# Substitutions in a minibinder designed against acyl-CoA thioesterase

Target, acyl-CoA thioesterase: MMKKSMKESQICIGNLMEPQQANVSGNVHGGEIMKLMDNTAGIVAHRHARSNTVTARVDGLEFIKPIHIGNLVTFEGRLTYVGRSSMEVLVKVYVEDLEIENSKKLALTGYFTMVALDEKGGPKEVPQLLPETPEEERLFSEGKKRYLSRKKN

Starting minibinder: MRKLFLVPSSSDEDSPFAKDADDETEINWQEGFQFVQDSNGEYSLISSSGKKLYSGKKPPVLRWVDE

A model of the two together, with the target as the first chain:
């Protein structure tokens, strides 16, 4: 069975928030950020599975800091666990004021459960995940706990 | 169709993934919402119509599922 590292599918995407994405007070709509997080998770899952994928659920979607027009928003996606056809992607969203040194801070996090699909729309087996560092081992262990917790429900 | 839920903050669980699904409040995310934090550090989720969906001292935690 093929194994792939977390780094092979990992991605970091930057986006500058524009007025169309915000309300009149300059706060970026939560739905806009969620769409971009979902896109990020989809890229990671697609890279790993090399097939179509869908978002089955998102857990632990925590809103930590507001995001405003003009902020640079960085979306970091990485796998934390892989089942047979499912993949868990941790998406972290950072916000930064481009005019202020060292202003980057965590704004949102979420765990995306992605499912790989074959051409008939049924679940497709994906490569196993190979953690390569102690931190990756921790992420994998924690992701396994979340996966098993969801199966009980 | 995606359904978005607000996870209750009153649970005694340390993990956001251990919540009872019956305690969750559905949010109409197609209507839109914004996340704000006031000068006292208090968090809110507000719908596009101005309805306060959440208010509290802890970051709101959401989840969604695809039907």
């Amino acid at each position: 069975m093929m194994k792939k590292s977390m780094k092979e599918s990992q991605i970091c995407i930057g986006n500058l928030m524009e007025p169309q994405q915000a309300n009149v007070s300059g706060n970026v709509h939560g739905g806009e950020i969620m769409k971009l997080m979902d896109n990020t998770a989809g890229i990671v899952a697609h890279r790993h599975a090399r097939s179509n994928t869908v978002t089955a659920r998102v857990d632990g979607l925590e809103f930590i800091k507001p995001i405003h027009i003009g902020n640079l928003v960085t979306f970091e996606g990485r796998l934390t666990y892989v089942g047979r056809s499912s993949m868990e992607v941790l998406v972290k969203v950072y916000v930064e004021d481009l005019e202020i040194e060292n202003s980057k801070k965590l704004a949102l996090t979420g765990y995306f459960t992605m499912v790989a699909l074959d051409e008939k729309g049924g679940p497709k087996e994906v490569p196993q995940l190979l953690p390569e560092t102690p931190e990756e081992e921790r992420l994998f262990s924690e992701g396994k706990k979340r996966y098993l917790s969801r199966k009980k429900n | 169709m995606r359904k978005l839920f607000l996870v209750p903050s009153s649970s005694d669980e340390d993990s956001p993934f251990a919540k009872d699904a019956d305690d969750e409040t559905e949010i109409n995310w197609q209507e839109g919402f914004q996340f704000v934090q006031d000068s006292n550090g208090e968090y809110s989720l507000i719908s596009s119509s101005g309805k306060k969906l959440y208010s509290g001292k802890k970051p709101p935690v959401l989840r969604w599922v695809d039907e």

All structures and outcomes below were computed rather than measured, and real binding may differ.

## Trial 1: F35L, Y54P, L62F and D66N

Introducing F35L, Y54P, L62F and D66N into the starting design, the first template, gave a poorer predicted binder. Neither sequence could be placed reliably on the target, so contacts could not explain the difference. All four positions lay in binder strands, where proline is often disruptive, but no single cause was isolated.

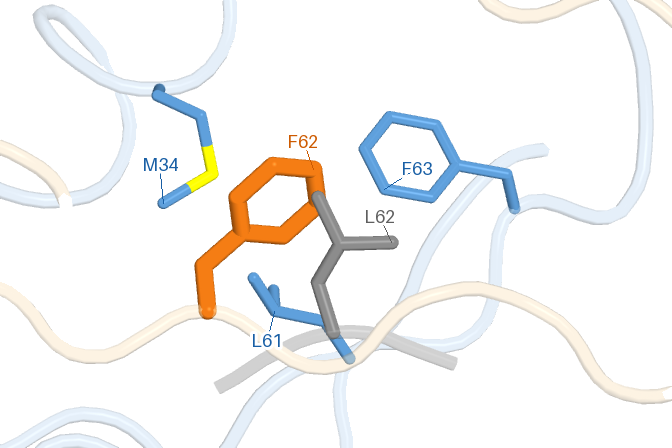
Binder substitution L62F, with the old side chain in gray, the new one in orange and target residues M34, L61 and F63 in blue. Here and below, any dashes link polar atoms that lie close in one sampled model; only those that persist from model to model count as bonds in the text.

## Trial 2: Q34D

Q34D, in the binder's second strand, made predicted binding stronger and was carried forward. The binder now adopted a defined pose, in which D34 hydrogen-bonded to target N23 and H29 and rested against N23. A short carboxylate probably suited the hydrogen-bond donors of this polar loop.

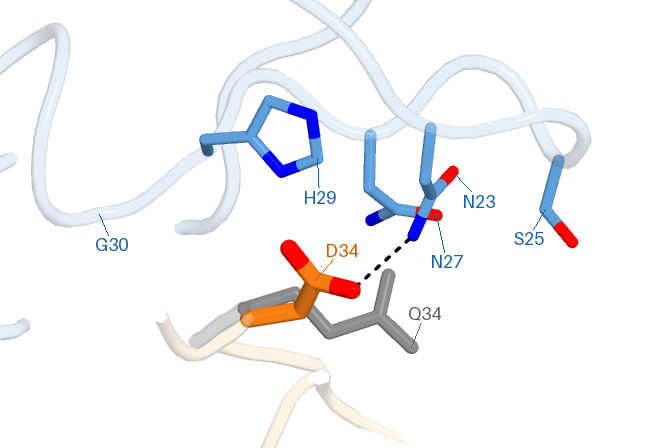
Binder Q34D with target N23, S25, N27, H29 and G30.

## Trial 3: F33Y, Q37V and V61I

With F33Y, Q37V and V61I, predicted binding was much weaker, and the pose became uncertain. In the template, binder F33 lay against target G30, M34 and F63, binder Q37 against target P66, and binder V61 against target G60 and E62. An added hydroxyl may have fitted badly at position 33, although the other substitutions could also have been responsible.

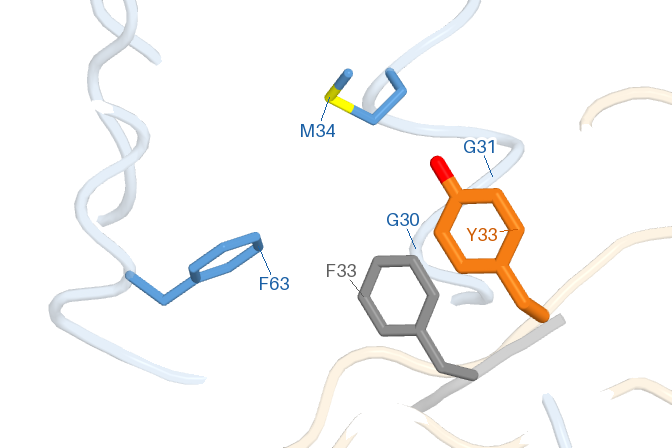
Binder F33Y with target G30, G31, M34 and F63.

## Trial 4: F35L

F35L alone produced a poorer predicted binder, with no reliable placement. From the second strand, binder F35 had covered target F63, I64, K65 and P66. Leucine remained hydrophobic but presumably lacked the broad, flat surface needed to span this stretch.

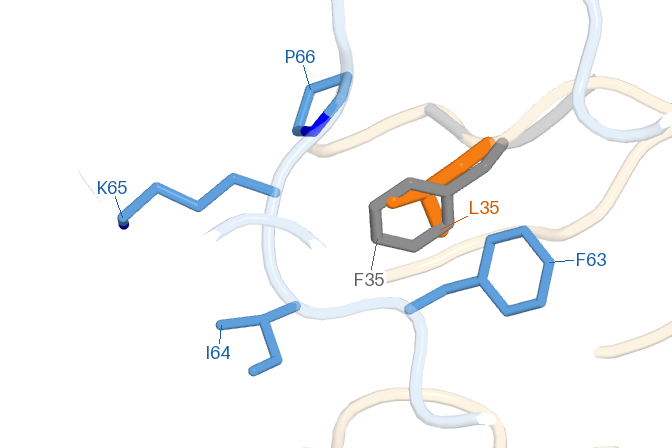
Binder F35L with target F63, I64, K65 and P66.

## Trial 5: D34K

The charge reversal D34K weakened predicted binding greatly and left the pose unresolved. Binder D34 had hydrogen-bonded to target N23 and H29. Lysine is longer and its charged amine cannot accept hydrogen bonds, which probably made it a poor partner for that loop.

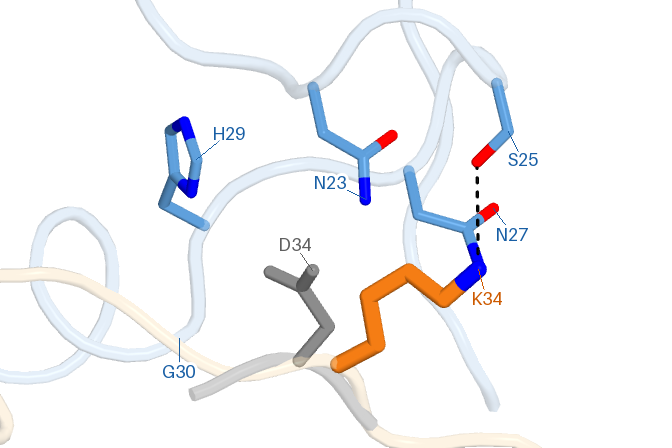
Binder D34K with target N23, S25, N27, H29 and G30.

## Trial 6: R63I

R63I, in the fifth strand, yielded a better predicted binder, which became the template. Binder R63 had sat near the similarly charged target R57, whereas I63 only grazed target V58 and D59. Relief of repulsion was a plausible explanation, perhaps aided by isoleucine's preference for strands. Elsewhere, binder R2 gained contact with target T55 and binder F17 with target D59 and G60, while binder W64 lost contact with target F112.

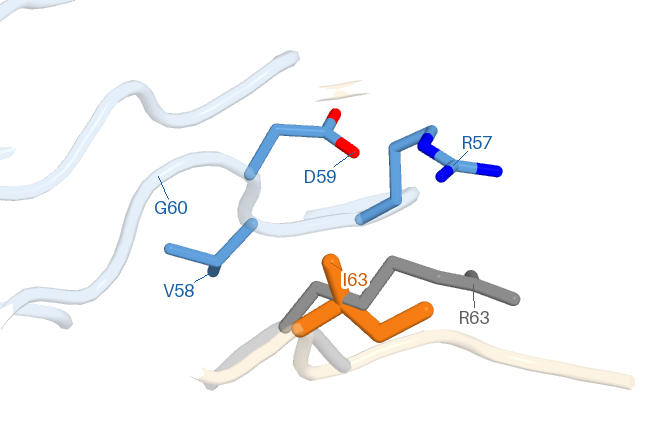
Binder R63I with target R57, V58, D59 and G60.

## Trial 7: P59Y

After P59Y, predicted binding was far weaker, and no dependable pose emerged. Binder P59, in the loop before the fifth strand, had rested on target E62. The bulky tyrosine may have been hard to accommodate there, though the contacts did not establish a cause.

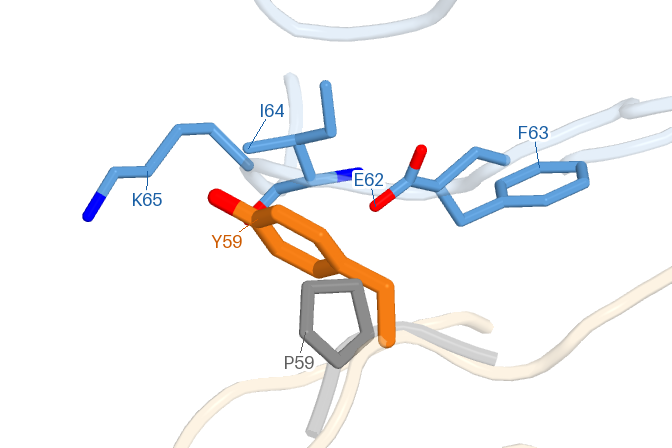
Binder P59Y, overlaid on the template's pose, with target E62, F63, I64 and K65.

## Trial 8: R2E

The R2E variant was a much poorer predicted binder and could not be positioned with confidence. Binder R2, in the first strand, had formed a salt bridge with target D38 and touched target T55. Glutamate would have replaced that attraction with repulsion between carboxylates, a likely reason for the loss.

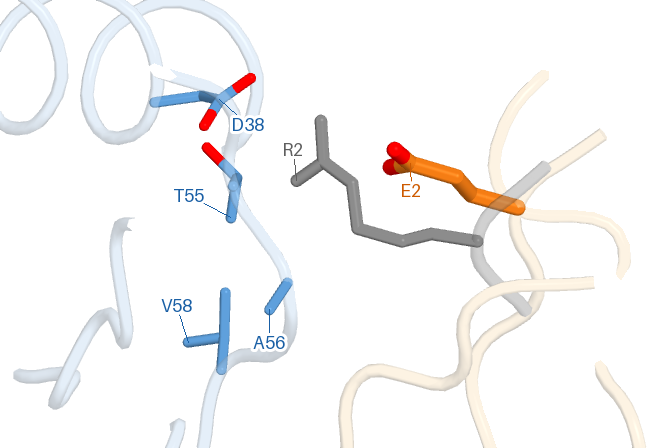
Binder R2E, overlaid on the template's pose, with target D38, T55, A56 and V58.

## Trial 9: F33E, F35Y and L62H

Together, F33E, F35Y and L62H made predicted binding much weaker, leaving no settled pose. Binder F33, F35 and L62 had all converged on target F63, and L62 had also paired its backbone with target L61. Each substitution added polarity to this hydrophobic cluster and may have made burial costlier, but their effects were not separated.

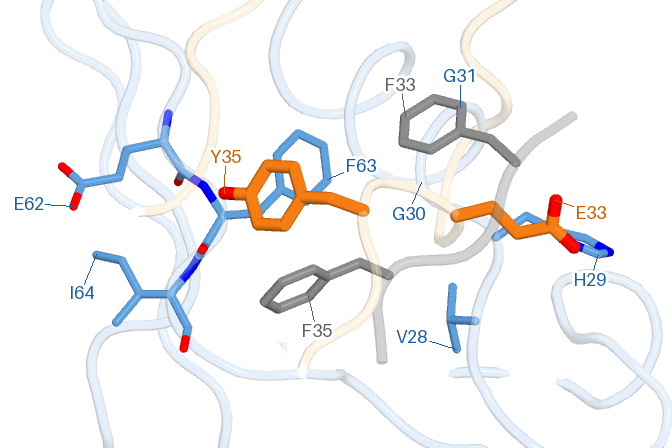
Binder F35Y and F33E, overlaid on the template's pose, with target V28, H29, G30, G31, E62, F63 and I64.

## Trial 10: L4K, F33W, F35M and L62M

Combining L4K, F33W, F35M and L62M gave a far poorer predicted binder of uncertain placement. Binder L4 had contacted target M34, so lysine would have brought a charge to a nonpolar surface. The other substitutions kept the cluster around target F63 hydrophobic but changed its shape. Either effect could have contributed.

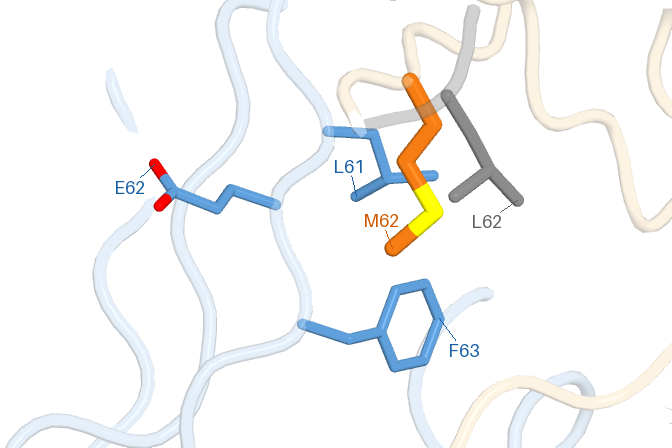
Binder L62M, overlaid on the template's pose, with target L61, E62 and F63.

## Trial 11: P8R, Q30R, Y43N and D66N

With P8R, Q30R, Y43N and D66N, predicted binding was stronger, and all four entered the template. Binder D66 had only brushed target A56, whereas N66 hydrogen-bonded to the backbone of target T55 and paired its own backbone with A56. Binder Q37 also gained a hydrogen bond to the backbone of target I64.

Before and after, binder loop positions 8 and 30 made no lasting target contact, and position 43 scarcely reached target I64. Extended strand pairing at N66 was thus the most visible explanation, although D66N was not tested alone.

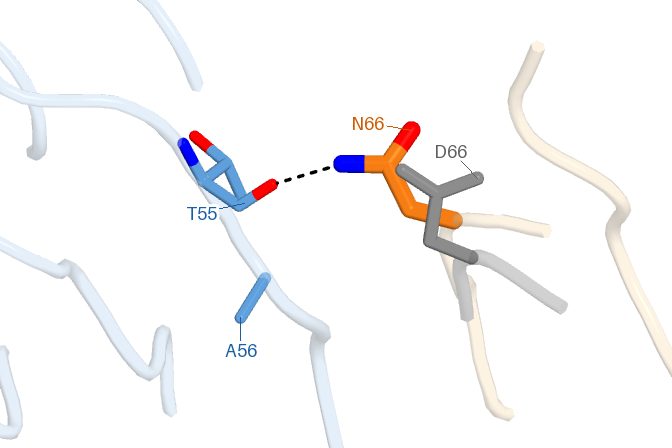
Binder D66N with target T55 and A56.

## Trial 12: D34K, F35L, W64F and N66D

The set D34K, F35L, W64F and N66D weakened predicted binding sharply, and the defined pose was lost. D34K and F35L had each been unfavorable alone. In addition, W64F shrank a side chain that had lain against target M34, D38 and V58, and N66D removed the amide that had bonded to the backbone of target T55. Several losses probably coincided.

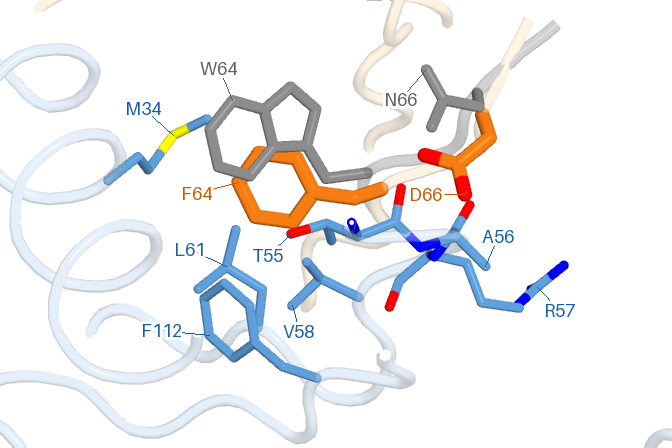
Binder W64F and N66D, overlaid on the template's pose, with target M34, T55, A56, R57, V58, L61 and F112.

## Trial 13: P59H

P59H left predicted binding essentially unchanged, and the template was kept. Proline had contacted only target E62, while histidine hydrogen-bonded to E62 and also reached target F63 and I64. These gains may have been offset by the loss of proline's rigidity. Tolerance of histidine suggested that the earlier tyrosine result reflected that particular side chain more than a need for proline.

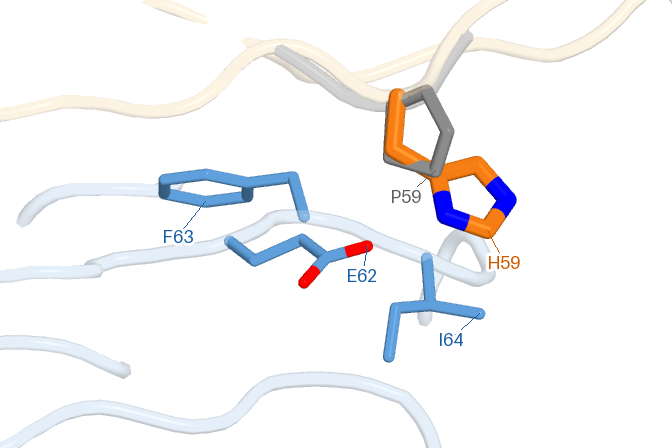
Binder P59H with target E62, F63 and I64.

## Trial 14: F5Y, S48A and P59H

The variant carrying F5Y, S48A and P59H was a better predicted binder and replaced the template. Binder H59 repeated its contacts from the previous trial, and positions 5 and 48 had no persistent target contact before or after. Binder R2 gained a hydrogen bond to target T55, while binder V65 lost its packing against target R57. Since P59H alone had been neutral, F5Y or S48A may have helped indirectly, by a route the contacts did not reveal.

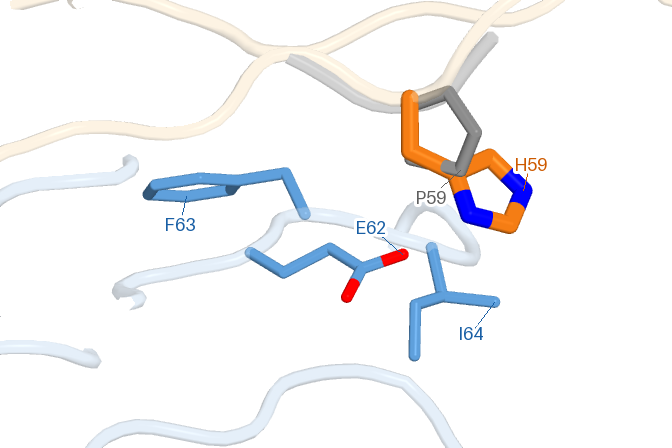
Binder P59H beside target E62, F63 and I64.

## Trial 15: D34E

D34E gave a comparable predicted binder and was not adopted. Glutamate kept the hydrogen bond and packing with target N23 but exchanged target H29 for N27 as a partner. Binder V65 also regained its packing against target R57. The polar loop apparently accepted a carboxylate at either length.

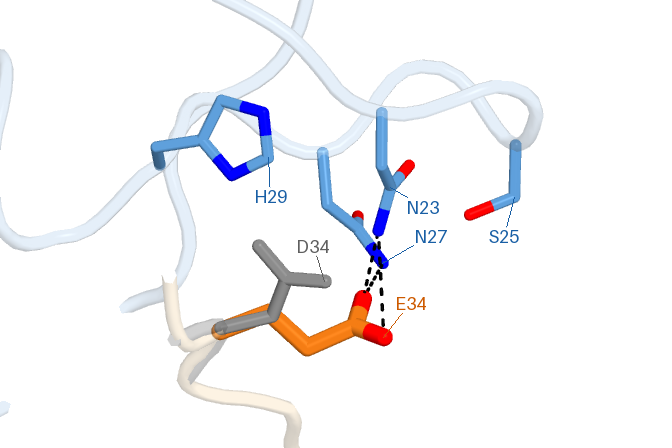
Binder D34E with target N23, S25, N27 and H29.

## Trial 16: W64F

W64F on its own made predicted binding much weaker. Phenylalanine preserved the backbone pairing and packing with target V58 but lost tryptophan's contacts with target M34 and D38. Binder R2 also lost its salt bridge to target D38 and its contacts with target T55. The larger indole therefore seemed both to bridge the target's strand and helix and to help position R2.

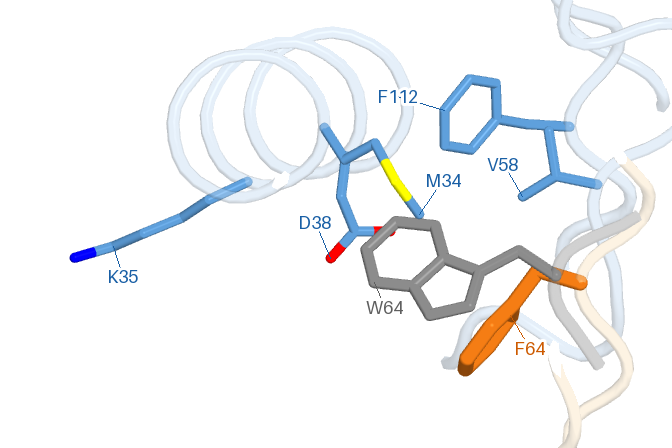
Binder W64F with target M34, K35, D38, V58 and F112.

## Trial 17: R2E, F33N and V65F

R2E, F33N and V65F jointly produced a far poorer predicted binder without a credible pose. R2E, already damaging alone, again removed the partner of target D38. F33N took away the ring that had met target G30, M34 and F63, and V65F added bulk where valine had lightly touched target A56 and R57. Whether these two added to the loss was unresolved.

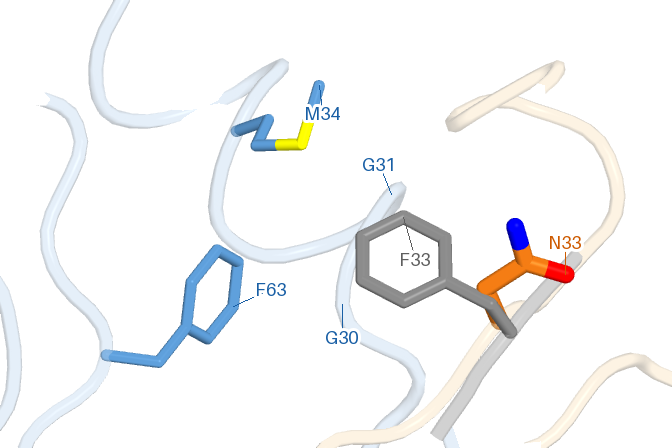
Binder F33N, overlaid on the template's pose, with target G30, G31, M34 and F63.

## Trial 18: F33R

With F33R, predicted binding was far weaker, and the binder's placement was indeterminate. Binder F33 had made a backbone hydrogen bond with target G30 while nestling against G30, M34 and F63. This single substitution suggested that the nonpolar patch suited an aromatic ring much better than a flexible, charged chain.

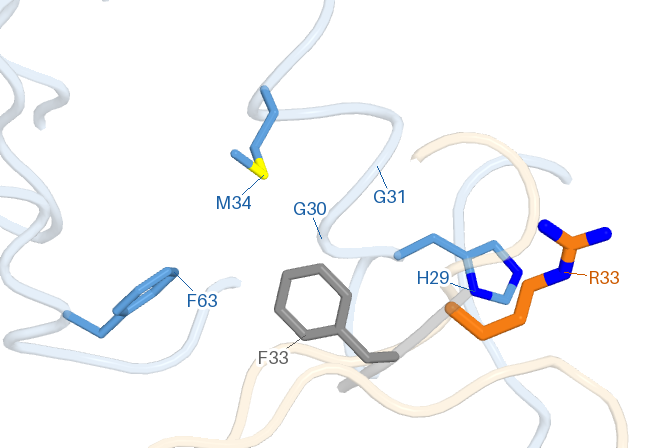
Binder F33R with target H29, G30, G31, M34 and F63.

## The final design and what the predictions favored

The best design was the template from trial 14, a far better predicted binder than the start, with a confidently modelled interface. It carried F5Y, P8R, Q30R, Q34D, Y43N, S48A, P59H, R63I and D66N.

Final minibinder: MRKLYLVRSSSDEDSPFAKDADDETEINWREGFDFVQDSNGENSLISASGKKLYSGKKHPVLIWVNE

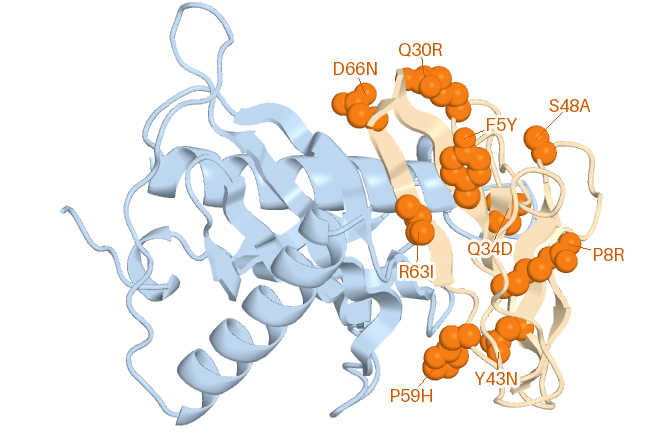
The final complex, with the target in pale blue, the binder in pale orange and side chains that differ from the start as orange spheres.

The predictions favored a binder that paired with the target's strand, joining the backbones of binder P60, L62, W64 and N66 to target F63, L61, V58 and A56, respectively. Beside this pairing, binder F33, F35 and L62 surrounded target F63, while binder L4, W29, F33 and W64 covered target M34. Single substitutions supported phenylalanine at binder positions 33 and 35 and tryptophan at 64. The evidence for L4, L62 and N66 came only from contacts and combined substitutions.

Around this core, predicted binding was best with arginine at binder position 2 facing target D38, aspartate or glutamate at 34 facing the target's N23 loop, and uncharged isoleucine at 63 near target R57. Binder position 59 accepted proline or histidine. The predictions disfavored tyrosine at 59, lysine at 34, like charges opposite target D38 or R57, charge within the hydrophobic cluster, and smaller side chains at binder positions 35 and 64, even hydrophobic ones.